Engineer: The target is a sensor domain-containing protein: MLGTVAGLRVTEPAEDSLPEGAYRADKDECLPIAQLAFTDTPRPATARAVREFSGPGELPSTVGAMWVTVHQGDDARSALDDVRKALTECSGSFKVPGAPMIYRDLEPAQAPDLGDESVGFRFTTNLSGVSSPATYAVVRTDHILTTMVVITDTLPRPLLEAQLAKLPG

The starting minibinder is: NEEIERFVREMDRAGRDIYEAFKRPREDFRRLVLIRLMFELIELFLDYLDRLDDPELREEIKRKYVDHLKRLLREMREEYYRSQ

Predicted complex (target, then binder):
Amino acid sequence: MLGTVAGLRVTEPAEDSLPEGAYRADKDECLPIAQLAFTDTPRPATARAVREFSGPGELPSTVGAMWVTVHQGDDARSALDDVRKALTECSGSFKVPGAPMIYRDLEPAQAPDLGDESVGFRFTTNLSGVSSPATYAVVRTDHILTTMVVITDTLPRPLLEAQLAKLPG
Amino acid sequence: NEEIERFVREMDRAGRDIYEAFKRPREDFRRLVLIRLMFELIELFLDYLDRLDDPELREEIKRKYVDHLKRLLREMREEYYRSQ
Repeated sequence: MLGTVAGLRVTEPAEDSLPEGAYRADKDECLPIAQLAFTDTPRPATARAVREFSGPGELPSTVGAMWVTVHQGDDARSALDDVRKALTECSGSFKVPGAPMIYRDLEPAQAPDLGDESVGFRFTTNLSGVSSPATYAVVRTDHILTTMVVITDTLPRPLLEAQLAKLPG
Repeated sequence: NEEIERFVREMDRAGRDIYEAFKRPREDFRRLVLIRLMFELIELFLDYLDRLDDPELREEIKRKYVDHLKRLLREMREEYYRSQ
């Protein structure tokens, strides 16, 4: 365990490599969301760091992940545009070939008013009939994206703010 | 009865699927998500059992199936934190 930030236990994932083949979706219009579901982004990154977090106790109410990606050119802006487009076009359910989960009911959510721009959304993850919501924020600061997901609660804004405060500028 | 048996089989299968997904860690940060899903499954199971009018059947199912899922959840949590 790497430590505690804003009352949350923060750890490094056991595997932070992007999984082979995981960034296809069975619906092209849902691809940007599928990429985010696997801690990636819609556009190439030159650097990526991933952290997981959980609240206190045996079965914490807050469980999630946060990742920071660095992009070249306009790719960070374009990635947010890809997400916004997916929010209008990706409906119903989709699957990522090779992954056991079904992702469904994508909808916009209130974005945190942080960084230069941000997008918020949520969807339902289903595995064998058991469902859990996932709530996302993607925050752009210049050419850097900071993405956070939380599974069963609201996004822990103090953790997001702490991460953004570490960025240059 | 057949309805109860079908429900129990479905919950048991879901627990196995969650556990098997958890044992393949290279696919996700989602080990914490899978731990949470196992918890949600156990809660669904217990909610169903609370509605049964047969206390002996309720306890038999809890002992045979729910307690097993709880042991899997404990194992998943222990493995996750050991690997950190």

Analyst: Every structure and every statement about binding here comes from prediction, not measurement.

Engineer: With the starting binder as the reference, what does F39Y do?

Analyst: Predicted binding is about the same. Either ring on helix 2 rests against target L59, so the added hydroxyl seems to offer little. F39 stays.

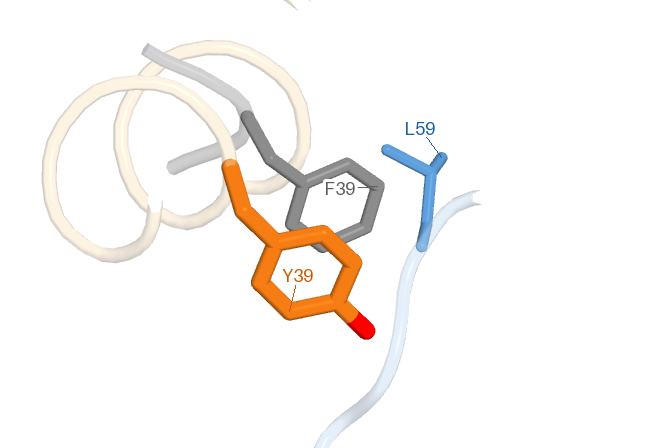
F39Y beside target L59, with the old side chain gray, the new one orange and target residues blue. In every panel, a dashed line is a polar contact in that particular model; the description keeps to bonds found in a majority of the models.

Engineer: And F29R, on the same helix?

Analyst: It is computed to be neutral and is not kept. Phenylalanine contacts target T39, E52, A65 and V149. Arginine instead meets target F38 and hydrogen-bonds to the target backbone at D16 and S17, near the like-charged R48. The new contacts may offset the lost packing.

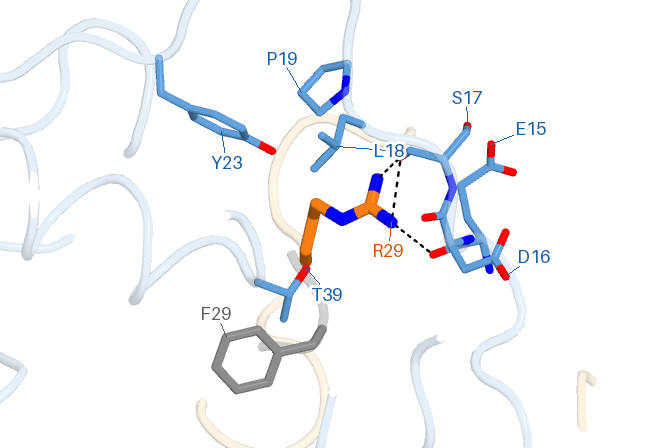
F29R, with the old binder overlaid on the new pose, near target D16, S17 and T39.

Engineer: What about L37V, midway along helix 2?

Analyst: That design is predicted to bind worse, so L37 stays. Leucine reaches target L127 and V130, while valine keeps only V130. The shorter side chain probably covers this hydrophobic patch less well.

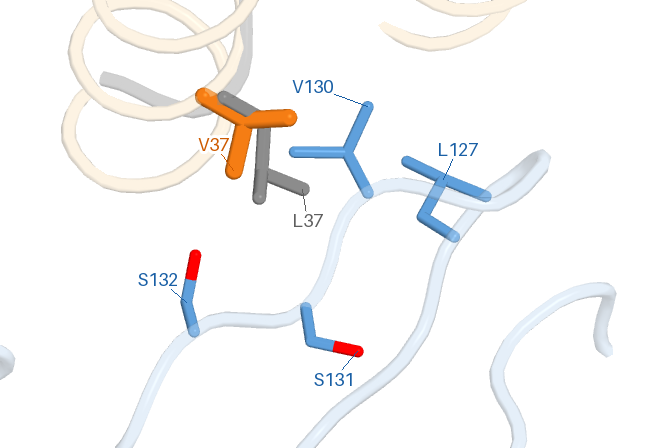
L37V with target L127, V130, S131 and S132.

Engineer: How does R30Q fare?

Analyst: It is expected to be a far stronger binder and becomes the reference. Arginine, early in helix 2, lies against target F38 and M101. Glutamine keeps F38 and hydrogen-bonds to the backbone of target A37, while binder I18 and R36 gain packing. A shorter, neutral amide may suit this largely nonpolar spot better than a charge.

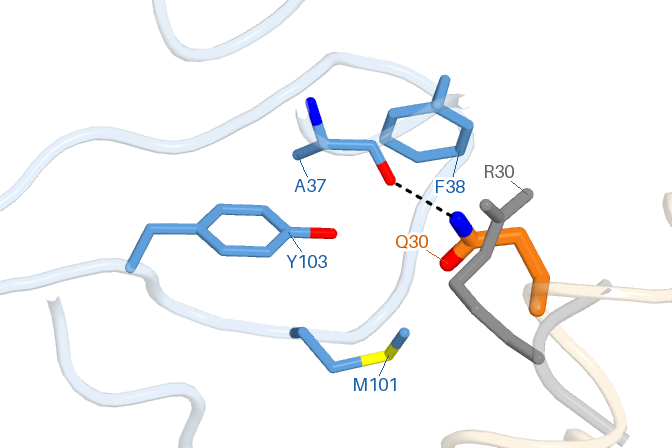
R30Q among target A37, F38, M101 and Y103.

Engineer: What happens with R36I?

Analyst: The model sees no real change, and R36 stays. Isoleucine preserves this helix 2 position's packing with target V63 and I151 but loses arginine's hydrogen bonds to the target backbone at P60 and S61. Those bonds apparently add little net benefit.

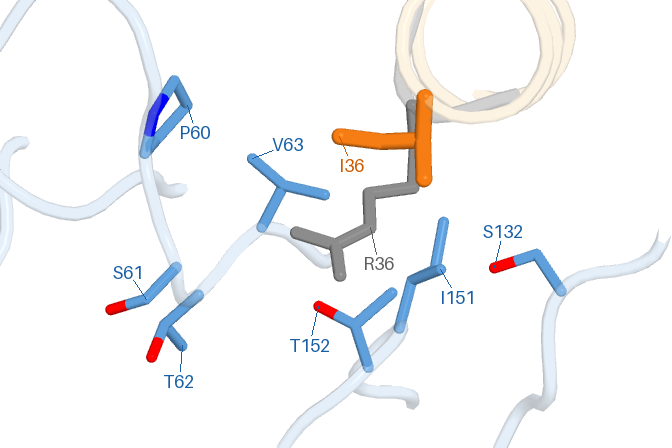
R36I with target P60, S61, V63 and I151.

Engineer: And A21V/F29V/L32I together?

Analyst: The combination is computed to be highly unfavorable and is dropped. On helix 1, V21 firms up a marginal contact with target P100. On helix 2, I32 keeps target V63 and trades E52 for I151. Binder F29 sits among target T39, G64, A65, V149 and I151, whereas valine only grazes target F38. Losing that packing without arginine's alternative contacts could be costly, but no substitution is isolated here.

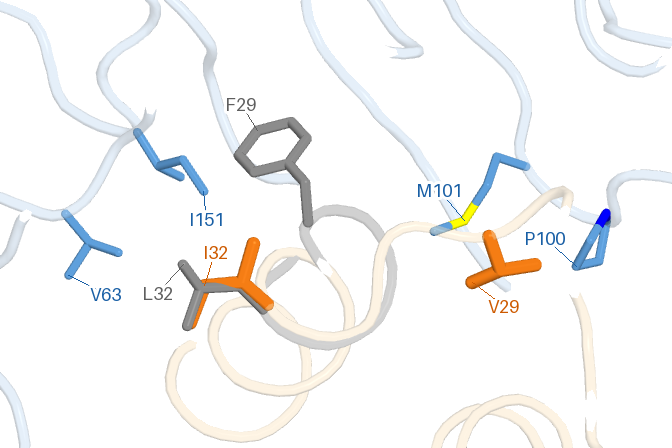
F29V and L32I, with the old binder overlaid on the new pose, near target V63, P100, M101 and I151.

Engineer: What does D28S do at the start of helix 2?

Analyst: This design is predicted to bind better and is the new reference. Aspartate sits close to target E52, another negative charge. Serine hydrogen-bonds to that glutamate and touches target P13, plausibly turning a repulsion into an attraction.

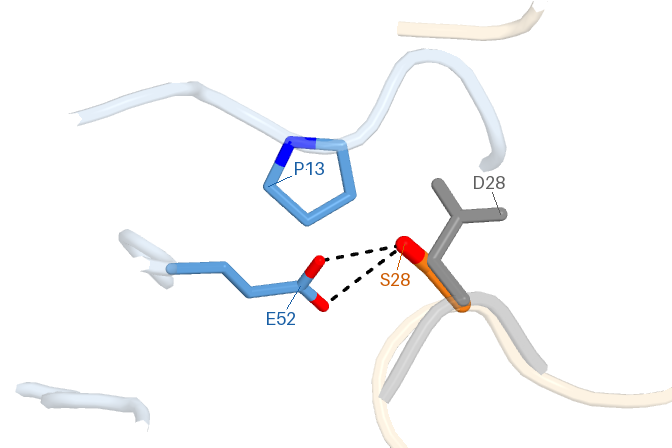
D28S beside target P13 and E52.

Engineer: How about R77N, on helix 3?

Analyst: It is about as likely to bind, by the model, so R77 stays. Arginine hydrogen-bonds to the target backbone at G57 and E58 and leans on E58. Asparagine retains just the E58 bond, suggesting the long side chain is dispensable.

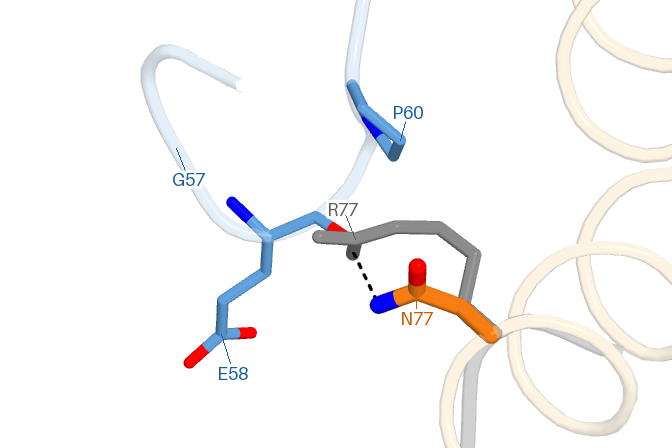
R77N with target G57, E58 and P60.

Engineer: What comes of P25T/F39S/E40V?

Analyst: The set is computed to be favorable, and all three enter the reference. In the loop before helix 2, T25 skims target P100, where proline has no steady contact. S39 still touches target L59, which binder I42 now also reaches. Binder E40 only brushes target V130, S131 and S132, while valine settles against V130. That nonpolar match may help, though the credit cannot be divided.

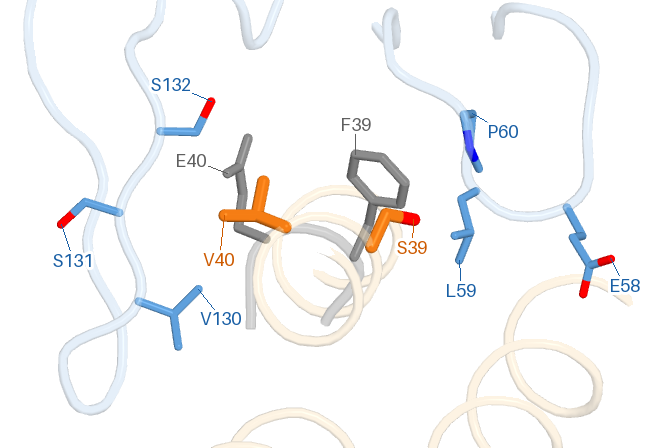
F39S and E40V with target L59, V130, S131 and S132.

Engineer: And R74S?

Analyst: Expected binding is essentially unchanged, as is the reference. This helix 3 arginine scarcely reaches target E58, and serine has no lasting contact, so there seems little to lose.

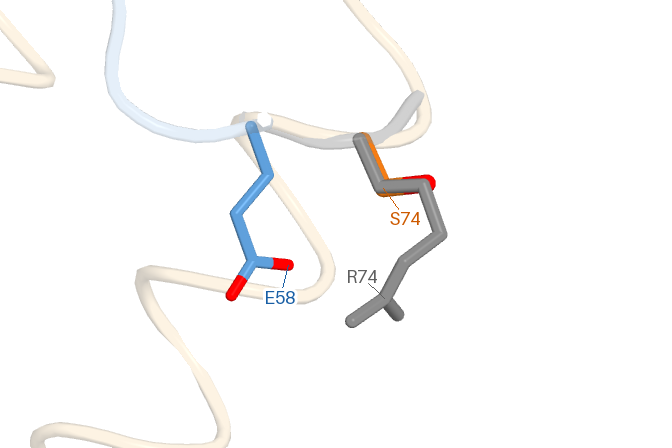
R74S near target E58.

Engineer: What about Y81T, further along that helix?

Analyst: It is predicted to bind about equally well and is not kept. Tyrosine lies against target R9 and T11, while threonine holds neither, and binder Y80 loses its hydrogen bond to T11. Binder R77 gains contacts with target G57 and E58, which might compensate.

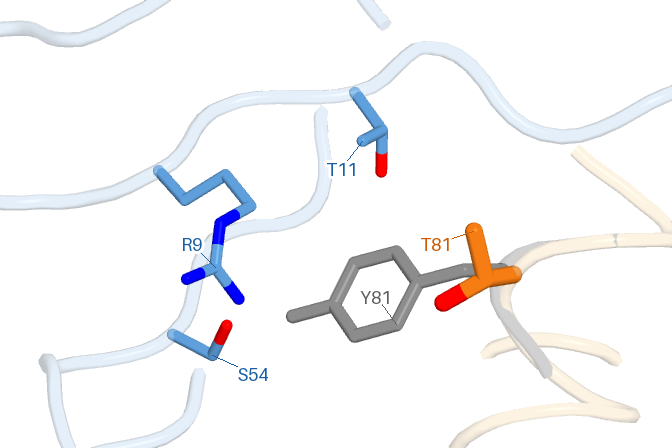
Y81T with target R9, T11 and S54.

Engineer: And Y81Q at the same position?

Analyst: This too is computed to be neutral, so Y81 stays. Glutamine likewise gives up the ring's contacts with target R9 and T11. Together, the two substitutions suggest that this packing is not essential.

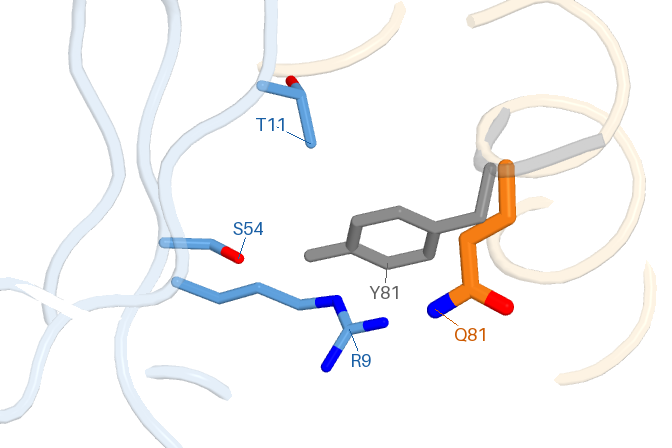
Y81Q with target R9, T11 and S54.

Engineer: How does Q30L/L32I/L37W compare?

Analyst: It is expected to be a much weaker binder, and the reference stands. L30 moves to target P100 and M101, giving up glutamine's contact with F38 and hydrogen bond to A37. I32 still meets target V63. W37 leaves target V130 and spreads over T125, N126, L127, S131 and S132, while binder D17, I18 and E27 lose packing. The lost bond or the bulky ring could be responsible, but the three effects cannot be separated.

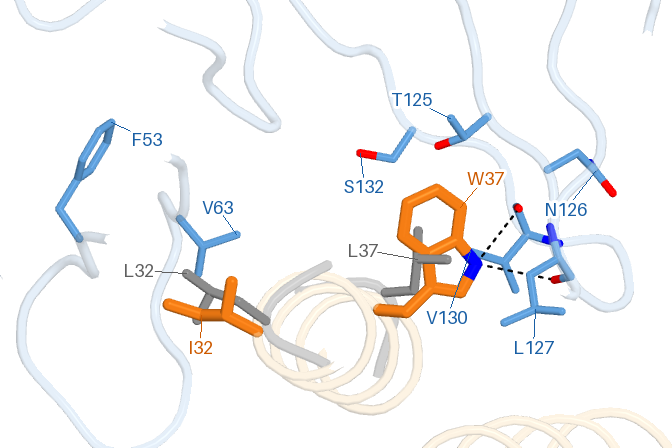
L37W and L32I with target V63, T125, N126, L127, V130 and S132.

Engineer: What does V40I do?

Analyst: Predicted binding holds level, and V40 stays. Isoleucine keeps valine's contact with target V130 and extends to S132, with no evident benefit from the extra carbon.

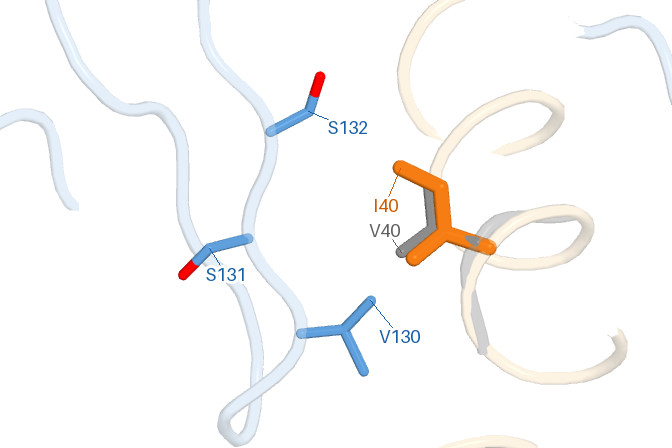
V40I beside target V130, S131 and S132.

Engineer: And L34M, also on helix 2?

Analyst: By the model, it is about as likely to bind, so L34 stays. Leucine touches target M101, and methionine adds P100 and L127, while binder Q30 gains a hydrogen bond to target Y103. The contacts do not explain the flat result.

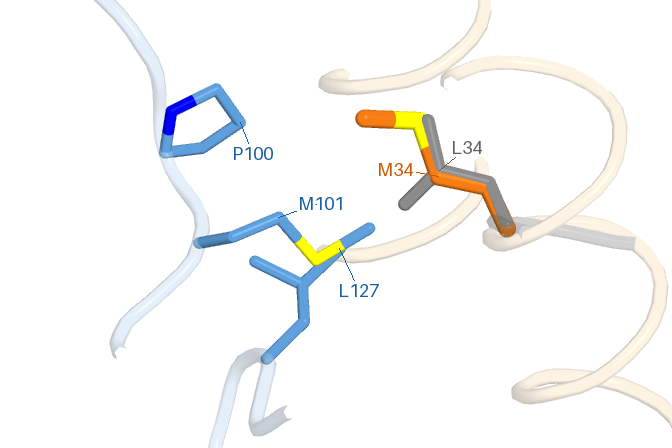
L34M among target P100, M101 and L127.

Engineer: Which design is best overall?

Analyst: The one carrying P25T/D28S/R30Q/F39S/E40V, which has a confidently modelled interface and is predicted to bind far better than the start: NEEIERFVREMDRAGRDIYEAFKRTRESFQRLVLIRLMSVLIELFLDYLDRLDDPELREEIKRKYVDHLKRLLREMREEYYRSQ

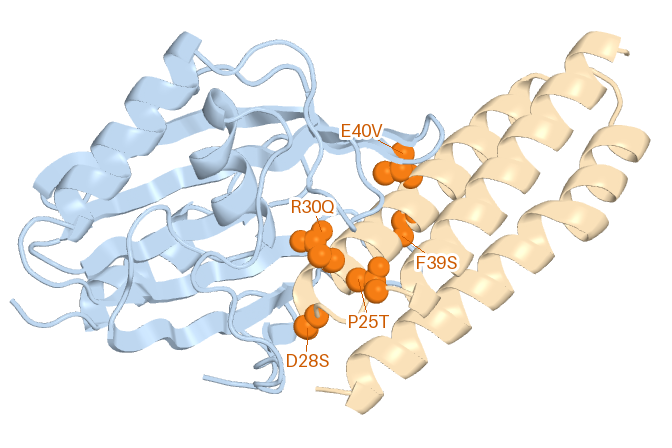
The final complex, with the target pale blue, the binder pale orange and side chains that differ from the start as orange spheres.

Engineer: So what does this target want from a binder?

Analyst: The predictions favor an interface centered on helix 2, with neutral polar side chains at its start. The clearest gains come from binder Q30, bonding to the backbone of target A37, and binder S28, bonding to target E52.

Beyond these, the favored surface is mostly nonpolar. Leucine is preferred to valine at binder position 37, near target V130, while valine and isoleucine serve equally at 40. Binder F29 occupies the patch around target A65, V149 and I151, although arginine is tolerated with different contacts. Binder positions 34, 36, 39, 74, 77 and 81 accept the substitutions tried, and extra contacts alone do not ensure a predicted gain.

On the binder, the predictions argue against aspartate at 28, arginine at 30 and valine at 37. They strongly disfavor A21V/F29V/L32I and Q30L/L32I/L37W. Both include L32I, which is never tested alone and so remains only a suspect.